Student: The target is the MI domain of the von Willebrand factor A domain-containing protein DDB_G0286969 from Dictyostelium discoideum.

Target sequence: KIEDDISMTLDEYAETQDIDEAIECIKEINEPTVLGKQFNIFIMKSLERKEKEKQLIIELFSGILTAQLFNAEQIKEGLKEIIDTIEDIEIDLPFSGVFVATIVGICIESEIFPLNYLEEAYA

Starting nanobody: QLQLVESGGGLVQPGGSLRLSCEASGFIFSLALMGWYRQAPGKQRELVAFILATGRAAYADSVKGRFTISRDNAKNTVYLQMNSLRPEDTAIYYCATFYFGGGGGPRGFKYWGKGTPVTVSS

Predicted structure:
Amino acid sequence: KIEDDISMTLDEYAETQDIDEAIECIKEINEPTVLGKQFNIFIMKSLERKEKEKQLIIELFSGILTAQLFNAEQIKEGLKEIIDTIEDIEIDLPFSGVFVATIVGICIESEIFPLNYLEEAYA
Amino acid sequence: QLQLVESGGGLVQPGGSLRLSCEASGFIFSLALMGWYRQAPGKQRELVAFILATGRAAYADSVKGRFTISRDNAKNTVYLQMNSLRPEDTAIYYCATFYFGGGGGPRGFKYWGKGTPVTVSS
């Protein structure tokens, strides 16, 4: 299952801190017909992690964007979906919106989103 | 527990300068999006500036060229340097950390400090 495979990859990454190895594992999981769903699963599994692991995942996410494991449209739609449901997510995972905002910031730094995206998303 | 504490406000003459500070705790500051809002008497709270974890910043048109937002991740602190102050800059200034979502809908809300008052007057 994709969820279990992503969780195992994050478990291993938390121990090894090897970004290149984690990216290769995610490439092996990726199924071209459901890449958008895989992006959302990656973010949702990351939200379940403790604060220190979230720090490590931010570095991994930057590597994932550089490796182009997901296209910009999959990222935009997946983040919009997560943001649209963030209140439901925060019932069990408080402060998830802060982590998601950080992910969006990384996307802006990588030029997937324009800088003015934050003004429009927070309107 | 997440906390944002603003300081540095006060009374200043037109053309003067102030530097606001916001100390943050209870989250990973070095990864957070931070911003400043302000609310003048009788007006709605408005975005002044925000700063990404990397230091890239954006500003409201009314403050561009006069205000500079910055951050010191080692001190968990965000700053707002306000130069060439005008009477219309008079407001309570609030530090905020961002999340995605709407204020009253499924999108969520922003965390706010208590604010620091700034008065620009002769």
């Amino acid at each position: 299952k994709i969820e279990d495979d992503i969780s195992m990859t994050l478990d291993e990454y938390a121990e090894t801190q090897d970004i290149d190895e984690a990216i290769e594992c995610i490439k092996e999981i990726n199924e071209p017909t459901v890449l958008g769903k895989q992006f959302n699963i990656f973010i949702m599994k990351s939200l379940e992690r403790k604060e220190k692991e979230k720090q490590l995942i931010i570095e991994l996410f930057s590597g994932i964007l550089t490796a182009q494991l997901f296209n910009a449209e999959q990222i935009k739609e997946g983040l919009k979906e997560i943001i649209d449901t963030i209140e439901d997510i925060e019932i069990d995972l408080p402060f998830s919106g802060v982590f998601v905002a950080t992910i969006v910031g990384i996307c802006i730094e990588s030029e997937i989103f324009p800088l003015n995206y934050l003004e429009e998303a927070y309107a | 527990q997440l906390q944002l504490v603003e300081s540095g406000g006060g009374l200043v003459q037109p053309g003067g300068s102030l530097r606001l500070s916001c100390e943050a705790s209870g989250f990973i500051f070095s990864l957070a999006l931070m911003g400043w809002y302000r609310q003048a008497p009788g007006k709605q709270r408005e975005l002044v500036a925000f700063i990404l974890a990397t230091g890239r910043a954006a500003y409201a048109d009314s403050v561009k060229g006069r205000f500079t937002i910055s951050r010191d991740n080692a001190k968990n602190t965000v700053y707002l340097q306000m130069n060439s102050l005008r009477p219309e800059d008079t407001a309570i200034y609030y530090c905020a950390t961002f999340y995605f979502g709407g204020g009253g809908g499924p999108r969520g809300f922003k965390y706010w400090g208590k604010g620091t008052p700034v008065t620009v007057s002769s």

Tutor: Every structure and outcome here is a computed prediction, with nothing measured experimentally.

Student: Numbering each chain sequentially, what do G102→R and P106→R do in the binder's CDR3?

Tutor: They give a better predicted binder, which becomes the baseline. G102 has no lasting contact, whereas R102 rests against the target's E87. P106 only grazes E87, and R106 finds no stable partner. Positive charge plausibly suits this acidic patch, but neither mutation can be credited alone.

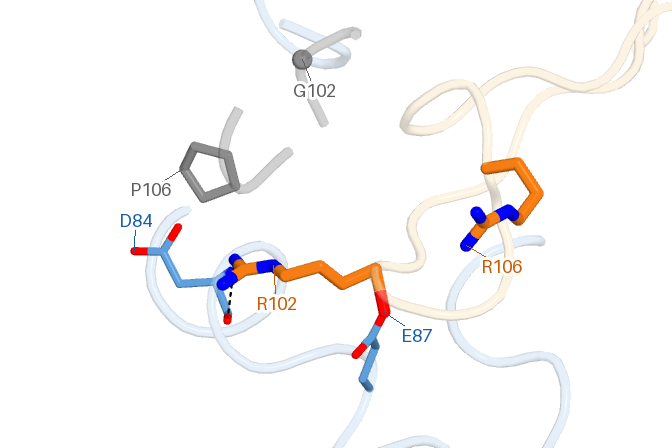
G102→R and P106→R near target D84 and E87, with the old binder overlaid on the new pose, old side chains gray, new ones orange and target residues blue. Only one of the repeated predictions is pictured each time, with dashes for its possible hydrogen bonds; the text counts only contacts that most of the models share.

Student: What about S30→N in CDR1 with F100→P in CDR3?

Tutor: The variant ranks about level, so the baseline stays. S30's hydrogen bond to target Q55 disappears. F100 lies against target I83, I86, V100, A101, V104, A121 and Y122 and shares a backbone hydrogen bond with G97, while proline merely brushes G97 and V98. The pose shifts, and the contacts don't explain why losing so much costs so little.

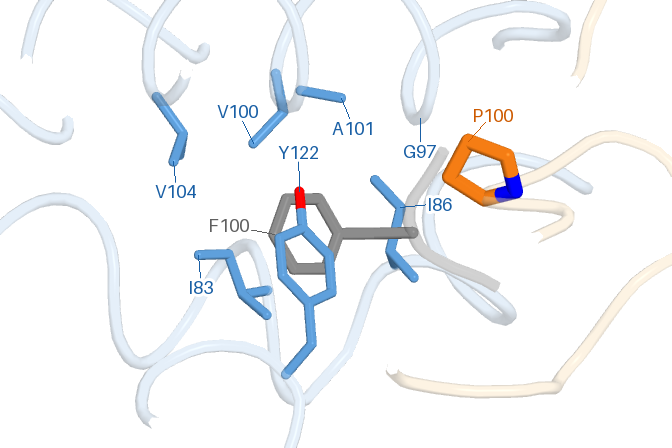
F100→P among target I83, I86, G97, V100, A101, V104 and Y122.

Student: How does F98→V, also in CDR3, fare?

Tutor: It ranks lower. Phenylalanine spans the target's L118 and Y122, but valine reaches only Y122. Binder Y37 also loses its hydrogen bond to target E119. The small, branched side chain may cover this hydrophobic surface less well.

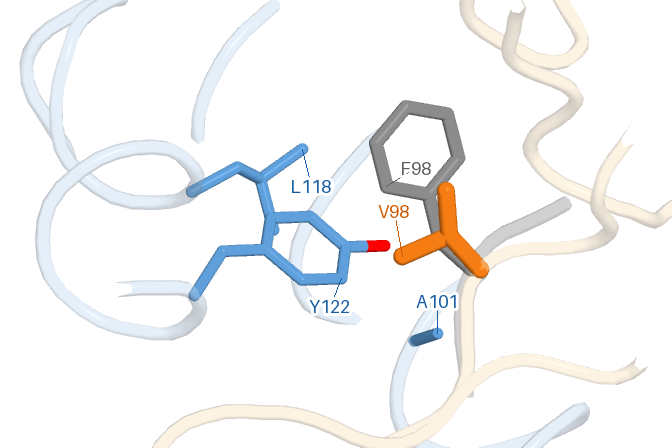
F98→V beside target A101, L118 and Y122.

Student: And F98→L?

Tutor: This is also a poorer predicted binder than the baseline. Leucine keeps both target contacts, L118 and Y122, and adds a backbone hydrogen bond to Y122, although binder S30 and L31 lose contacts. Simply reaching both partners seems insufficient.

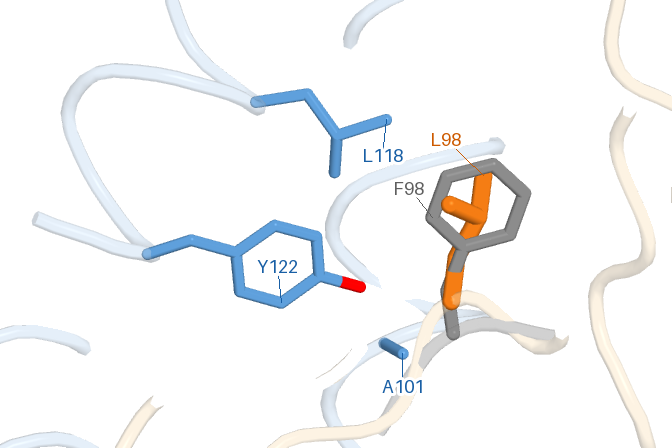
F98→L beside target A101, L118 and Y122.

Student: What happens with F98→M?

Tutor: Again the variant ranks lower. Methionine retains target L118 but gives up Y122. Since valine, leucine and methionine all fall short, I infer that the flat aromatic ring offers something beyond hydrophobicity. F98 stays.

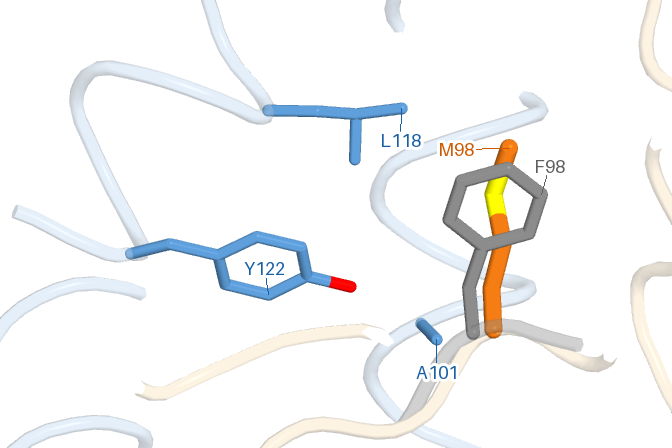
F98→M beside target A101, L118 and Y122.

Student: Suppose F100→P comes with F109→K, both in CDR3?

Tutor: That probably ranks lower, and neither is kept. In a shifted pose, proline touches target G97 and Y122 but abandons the rest of F100's hydrophobic patch. Lysine loses F109's contact with Y122. Removing two rings may cost nonpolar packing, though their separate effects are unknown.

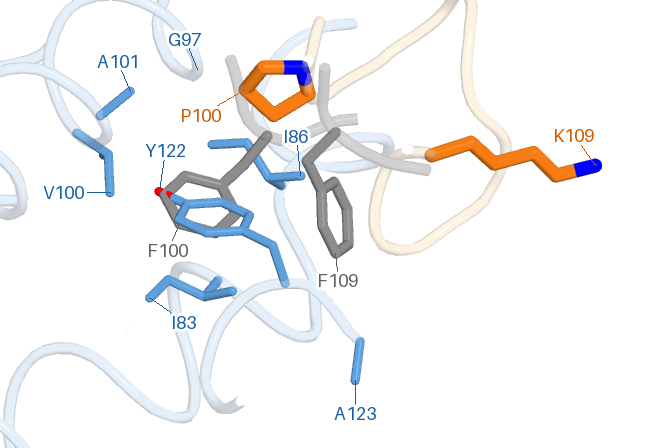
F100→P and F109→K with target I83, I86, G97, V100, A101, Y122 and A123.

Student: What about Y99→W and R102→N in the same loop?

Tutor: The pair makes a poorer predicted binder. Tryptophan extends tyrosine's contact with target V98 to F95 and G97, and its backbone bonds to Y122. Asparagine trades arginine's contact with target E87 for a backbone hydrogen bond to E90. Losing positive charge near these acids may outweigh the added packing, but either mutation could be responsible.

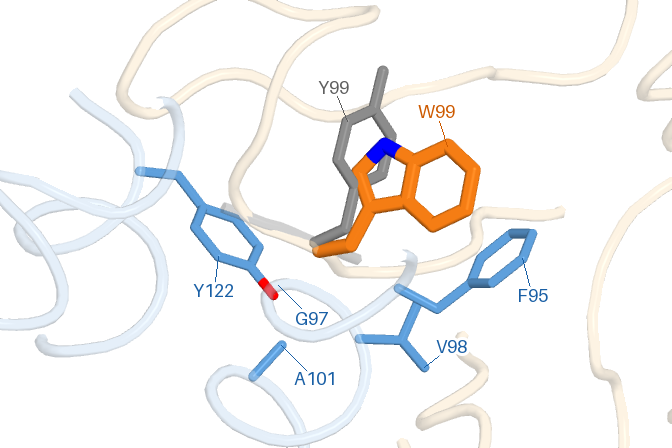
Y99→W with target F95, G97, V98, A101 and Y122.

Student: Back in CDR1, how do A32→S and L33→I compare?

Tutor: They probably rank lower, leaving the baseline as it is. A32 skims target V98 and T102, while serine holds no consistent contact. Isoleucine settles against target A101 and L118, which L33 only grazes. However, the pose moves and binder I28, S30 and L31 lose contacts, perhaps offsetting that local gain.

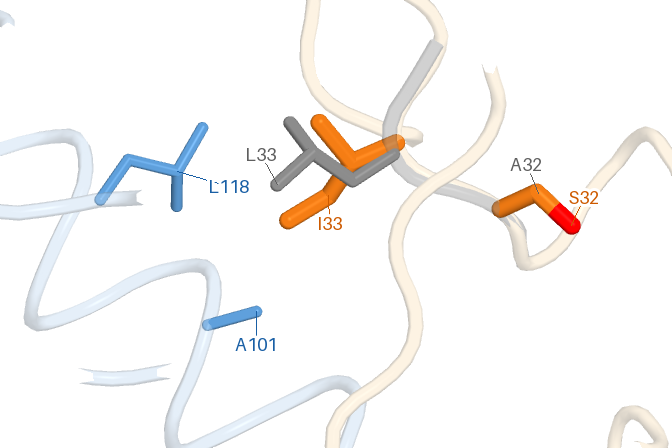
A32→S and L33→I near target A101 and L118, with the old binder overlaid on the new pose.

Student: And K110→S, toward the end of CDR3?

Tutor: The ranking is essentially unchanged, so lysine stays. Serine preserves the contact with target Y122 but loses the salt bridge to E119. That suggests the bridge contributes little here, as is common when water competes for charged groups.

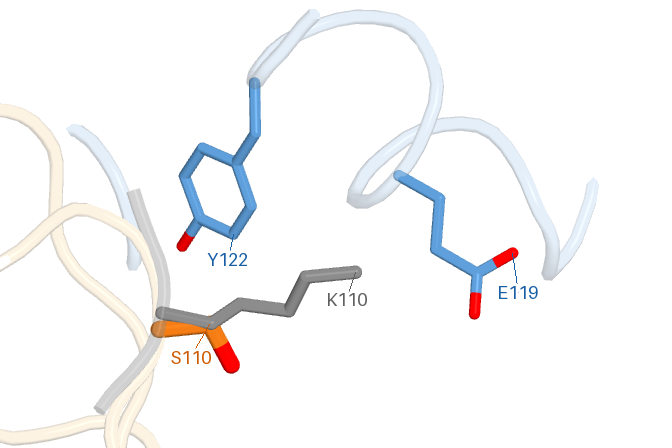
K110→S beside target E119 and Y122.

Student: What does A32→E do in CDR1?

Tutor: It ranks higher and joins the baseline. Alanine lightly touches target V98 and T102, and glutamate only skims V98, with no salt bridge. Elsewhere, binder F100 gains packing against target G97, while binder I28, S30 and L31 lose their respective contacts with target E51, Q55 and K54. The benefit may be indirect, as these contacts offer no clear explanation.

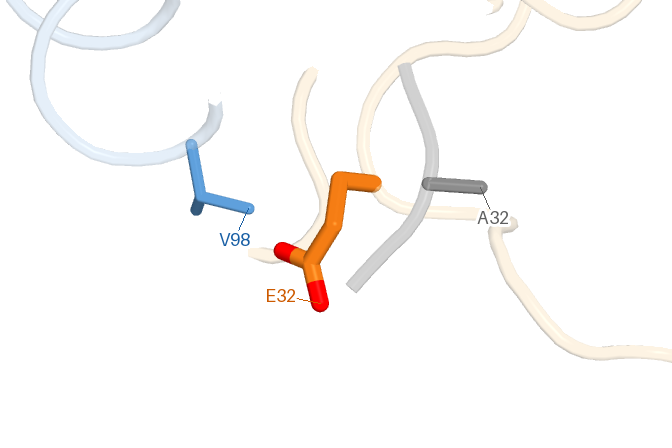
A32→E near target V98, with the old binder overlaid on the new pose.

Student: With that in place, what about K110→L in CDR3?

Tutor: The result is a poorer predicted binder. In this baseline K110 has no persistent target contact, and neither does leucine. Binder L47 and Y99 actually gain contacts, so the interface doesn't account for the drop.

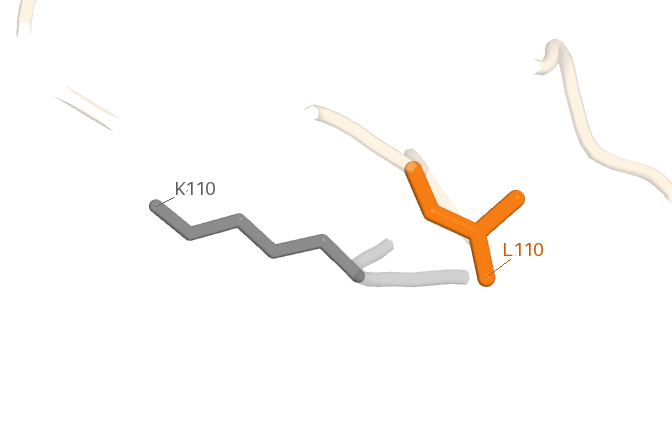
K110→L, with no target residue close enough to draw.

Student: How about F98→L together with Y99→G in CDR3?

Tutor: That variant roughly ties with the baseline and isn't carried forward. Position 98 loses its packing against target L118 and Y122, while Y99 has no stable contact to lose in this baseline. Both new residues hydrogen-bond to Y122 through their backbones, and binder R102 gains contacts with target I83. These gains may compensate for the missing rings.

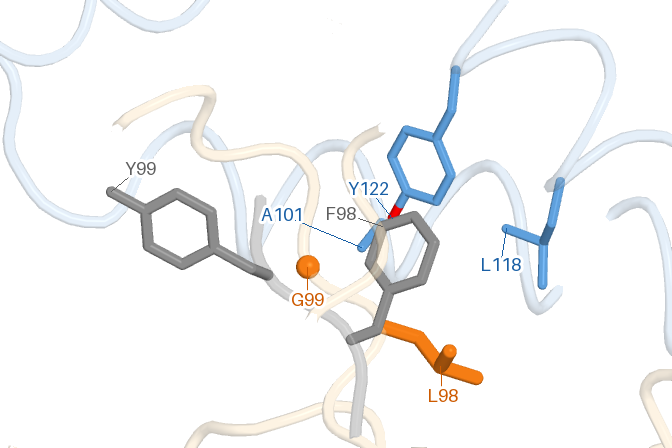
F98→L and Y99→G beside target A101, L118 and Y122.

Student: What comes of R107→Y in that loop?

Tutor: It is probably a poorer predicted binder, so arginine remains. R107 forms a salt bridge with target D84, bonds to I83's backbone and lies against I83 and Y122. With the pose altered, tyrosine contacts target I86, G97 and Y122 and hydrogen-bonds to E90 and G97's backbone. These neutral interactions may not make up for the charge pairing.

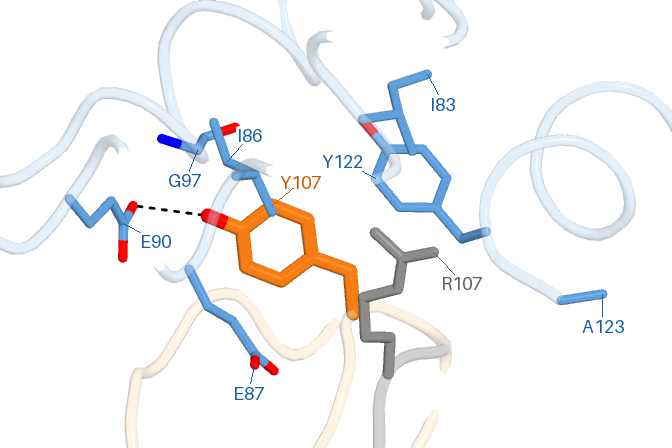
R107→Y among target I83, I86, E87, E90, G97, Y122 and A123.

Student: And F50→L in CDR2?

Tutor: This one ranks higher and becomes the baseline. Leucine keeps phenylalanine's contacts with target I108, L115 and L118 and gives up G105, which binder L33 now covers. Binder L47 also reaches L118, and F100 gains a backbone hydrogen bond with target G97. A smaller hydrophobic side chain may let its neighbours settle more closely.

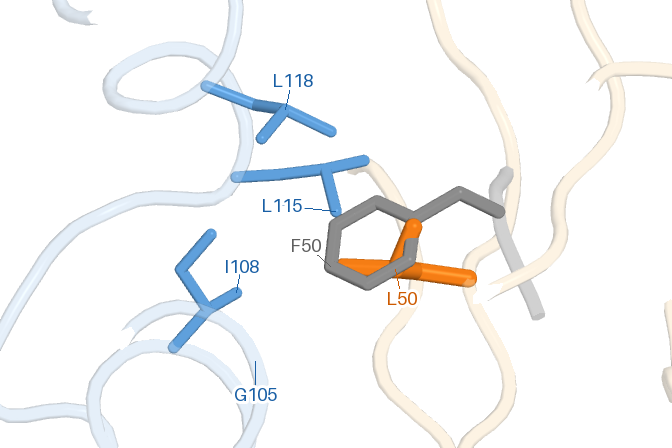
F50→L with target G105, I108, L115 and L118.

Student: What does Y99→G in CDR3 do by itself?

Tutor: It ranks far lower and is dropped. Tyrosine and glycine both make a backbone hydrogen bond to target Y122, so the direct contact doesn't explain it. Elsewhere, binder L33 loses target G105, and binder L47 and L50 lose L118. Glycine may loosen the loop, but any such penalty depends on context, since the same mutation is tolerated alongside F98→L on the previous baseline.

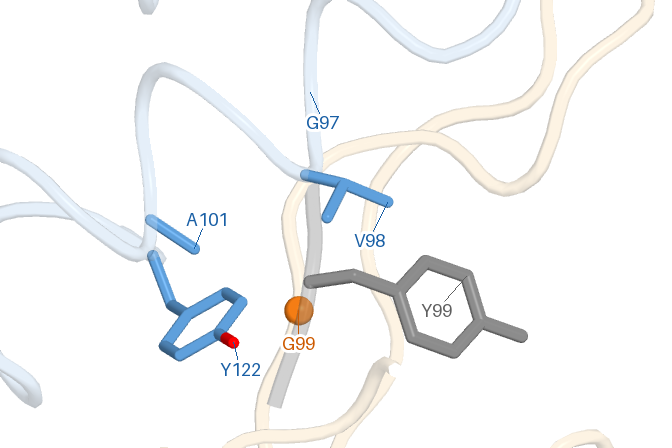
Y99→G near target G97, V98, A101 and Y122.

Student: Which design is best overall?

Tutor: The one carrying A32→E, F50→L, G102→R and P106→R. It ranks far higher than the starting nanobody, with moderate confidence in its predicted interface.

Final sequence: QLQLVESGGGLVQPGGSLRLSCEASGFIFSLELMGWYRQAPGKQRELVALILATGRAAYADSVKGRFTISRDNAKNTVYLQMNSLRPEDTAIYYCATFYFGRGGGRRGFKYWGKGTPVTVSS

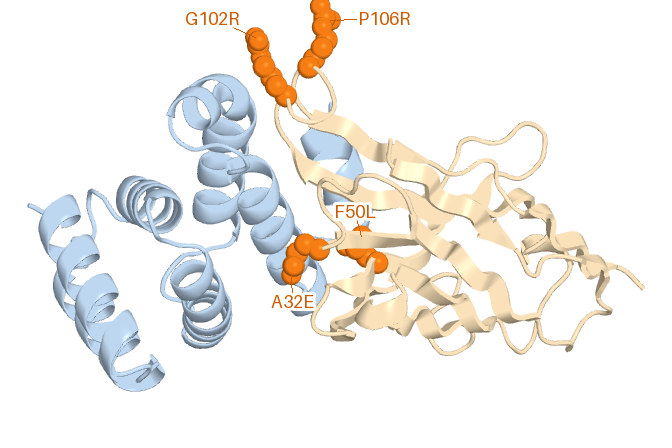
The whole final complex, with the target pale blue, the binder pale orange and side chains that differ from the start as orange spheres.

Student: So what does this target want from a binder?

Tutor: The predictions favor a fitted hydrophobic centre bordered by positive charge. On the binder, they prefer phenylalanine at 98, against target L118 and Y122, and leucine over phenylalanine at 50, against I108, L115 and L118. Binder L33, L47 and L52 extend that surface. F100 covers the patch around target I83, V100 and V104, although one variant loses that ring without falling in rank.

Around this centre, binder R56, R102 and R107 form salt bridges with target E109, E87 and D84, respectively. R102's benefit is seen only together with R106, and glutamate is favored at binder position 32 without an evident charged partner.

The predictions argue against aliphatic replacements for F98 alone, glycine alone at 99, Y99→W paired with R102→N, and leucine at 110, though serine there is tolerated on an earlier baseline. They probably also disfavor R107→Y, F100→P with F109→K, and A32→S with L33→I. Extra contacts alone do not reliably make a better predicted binder.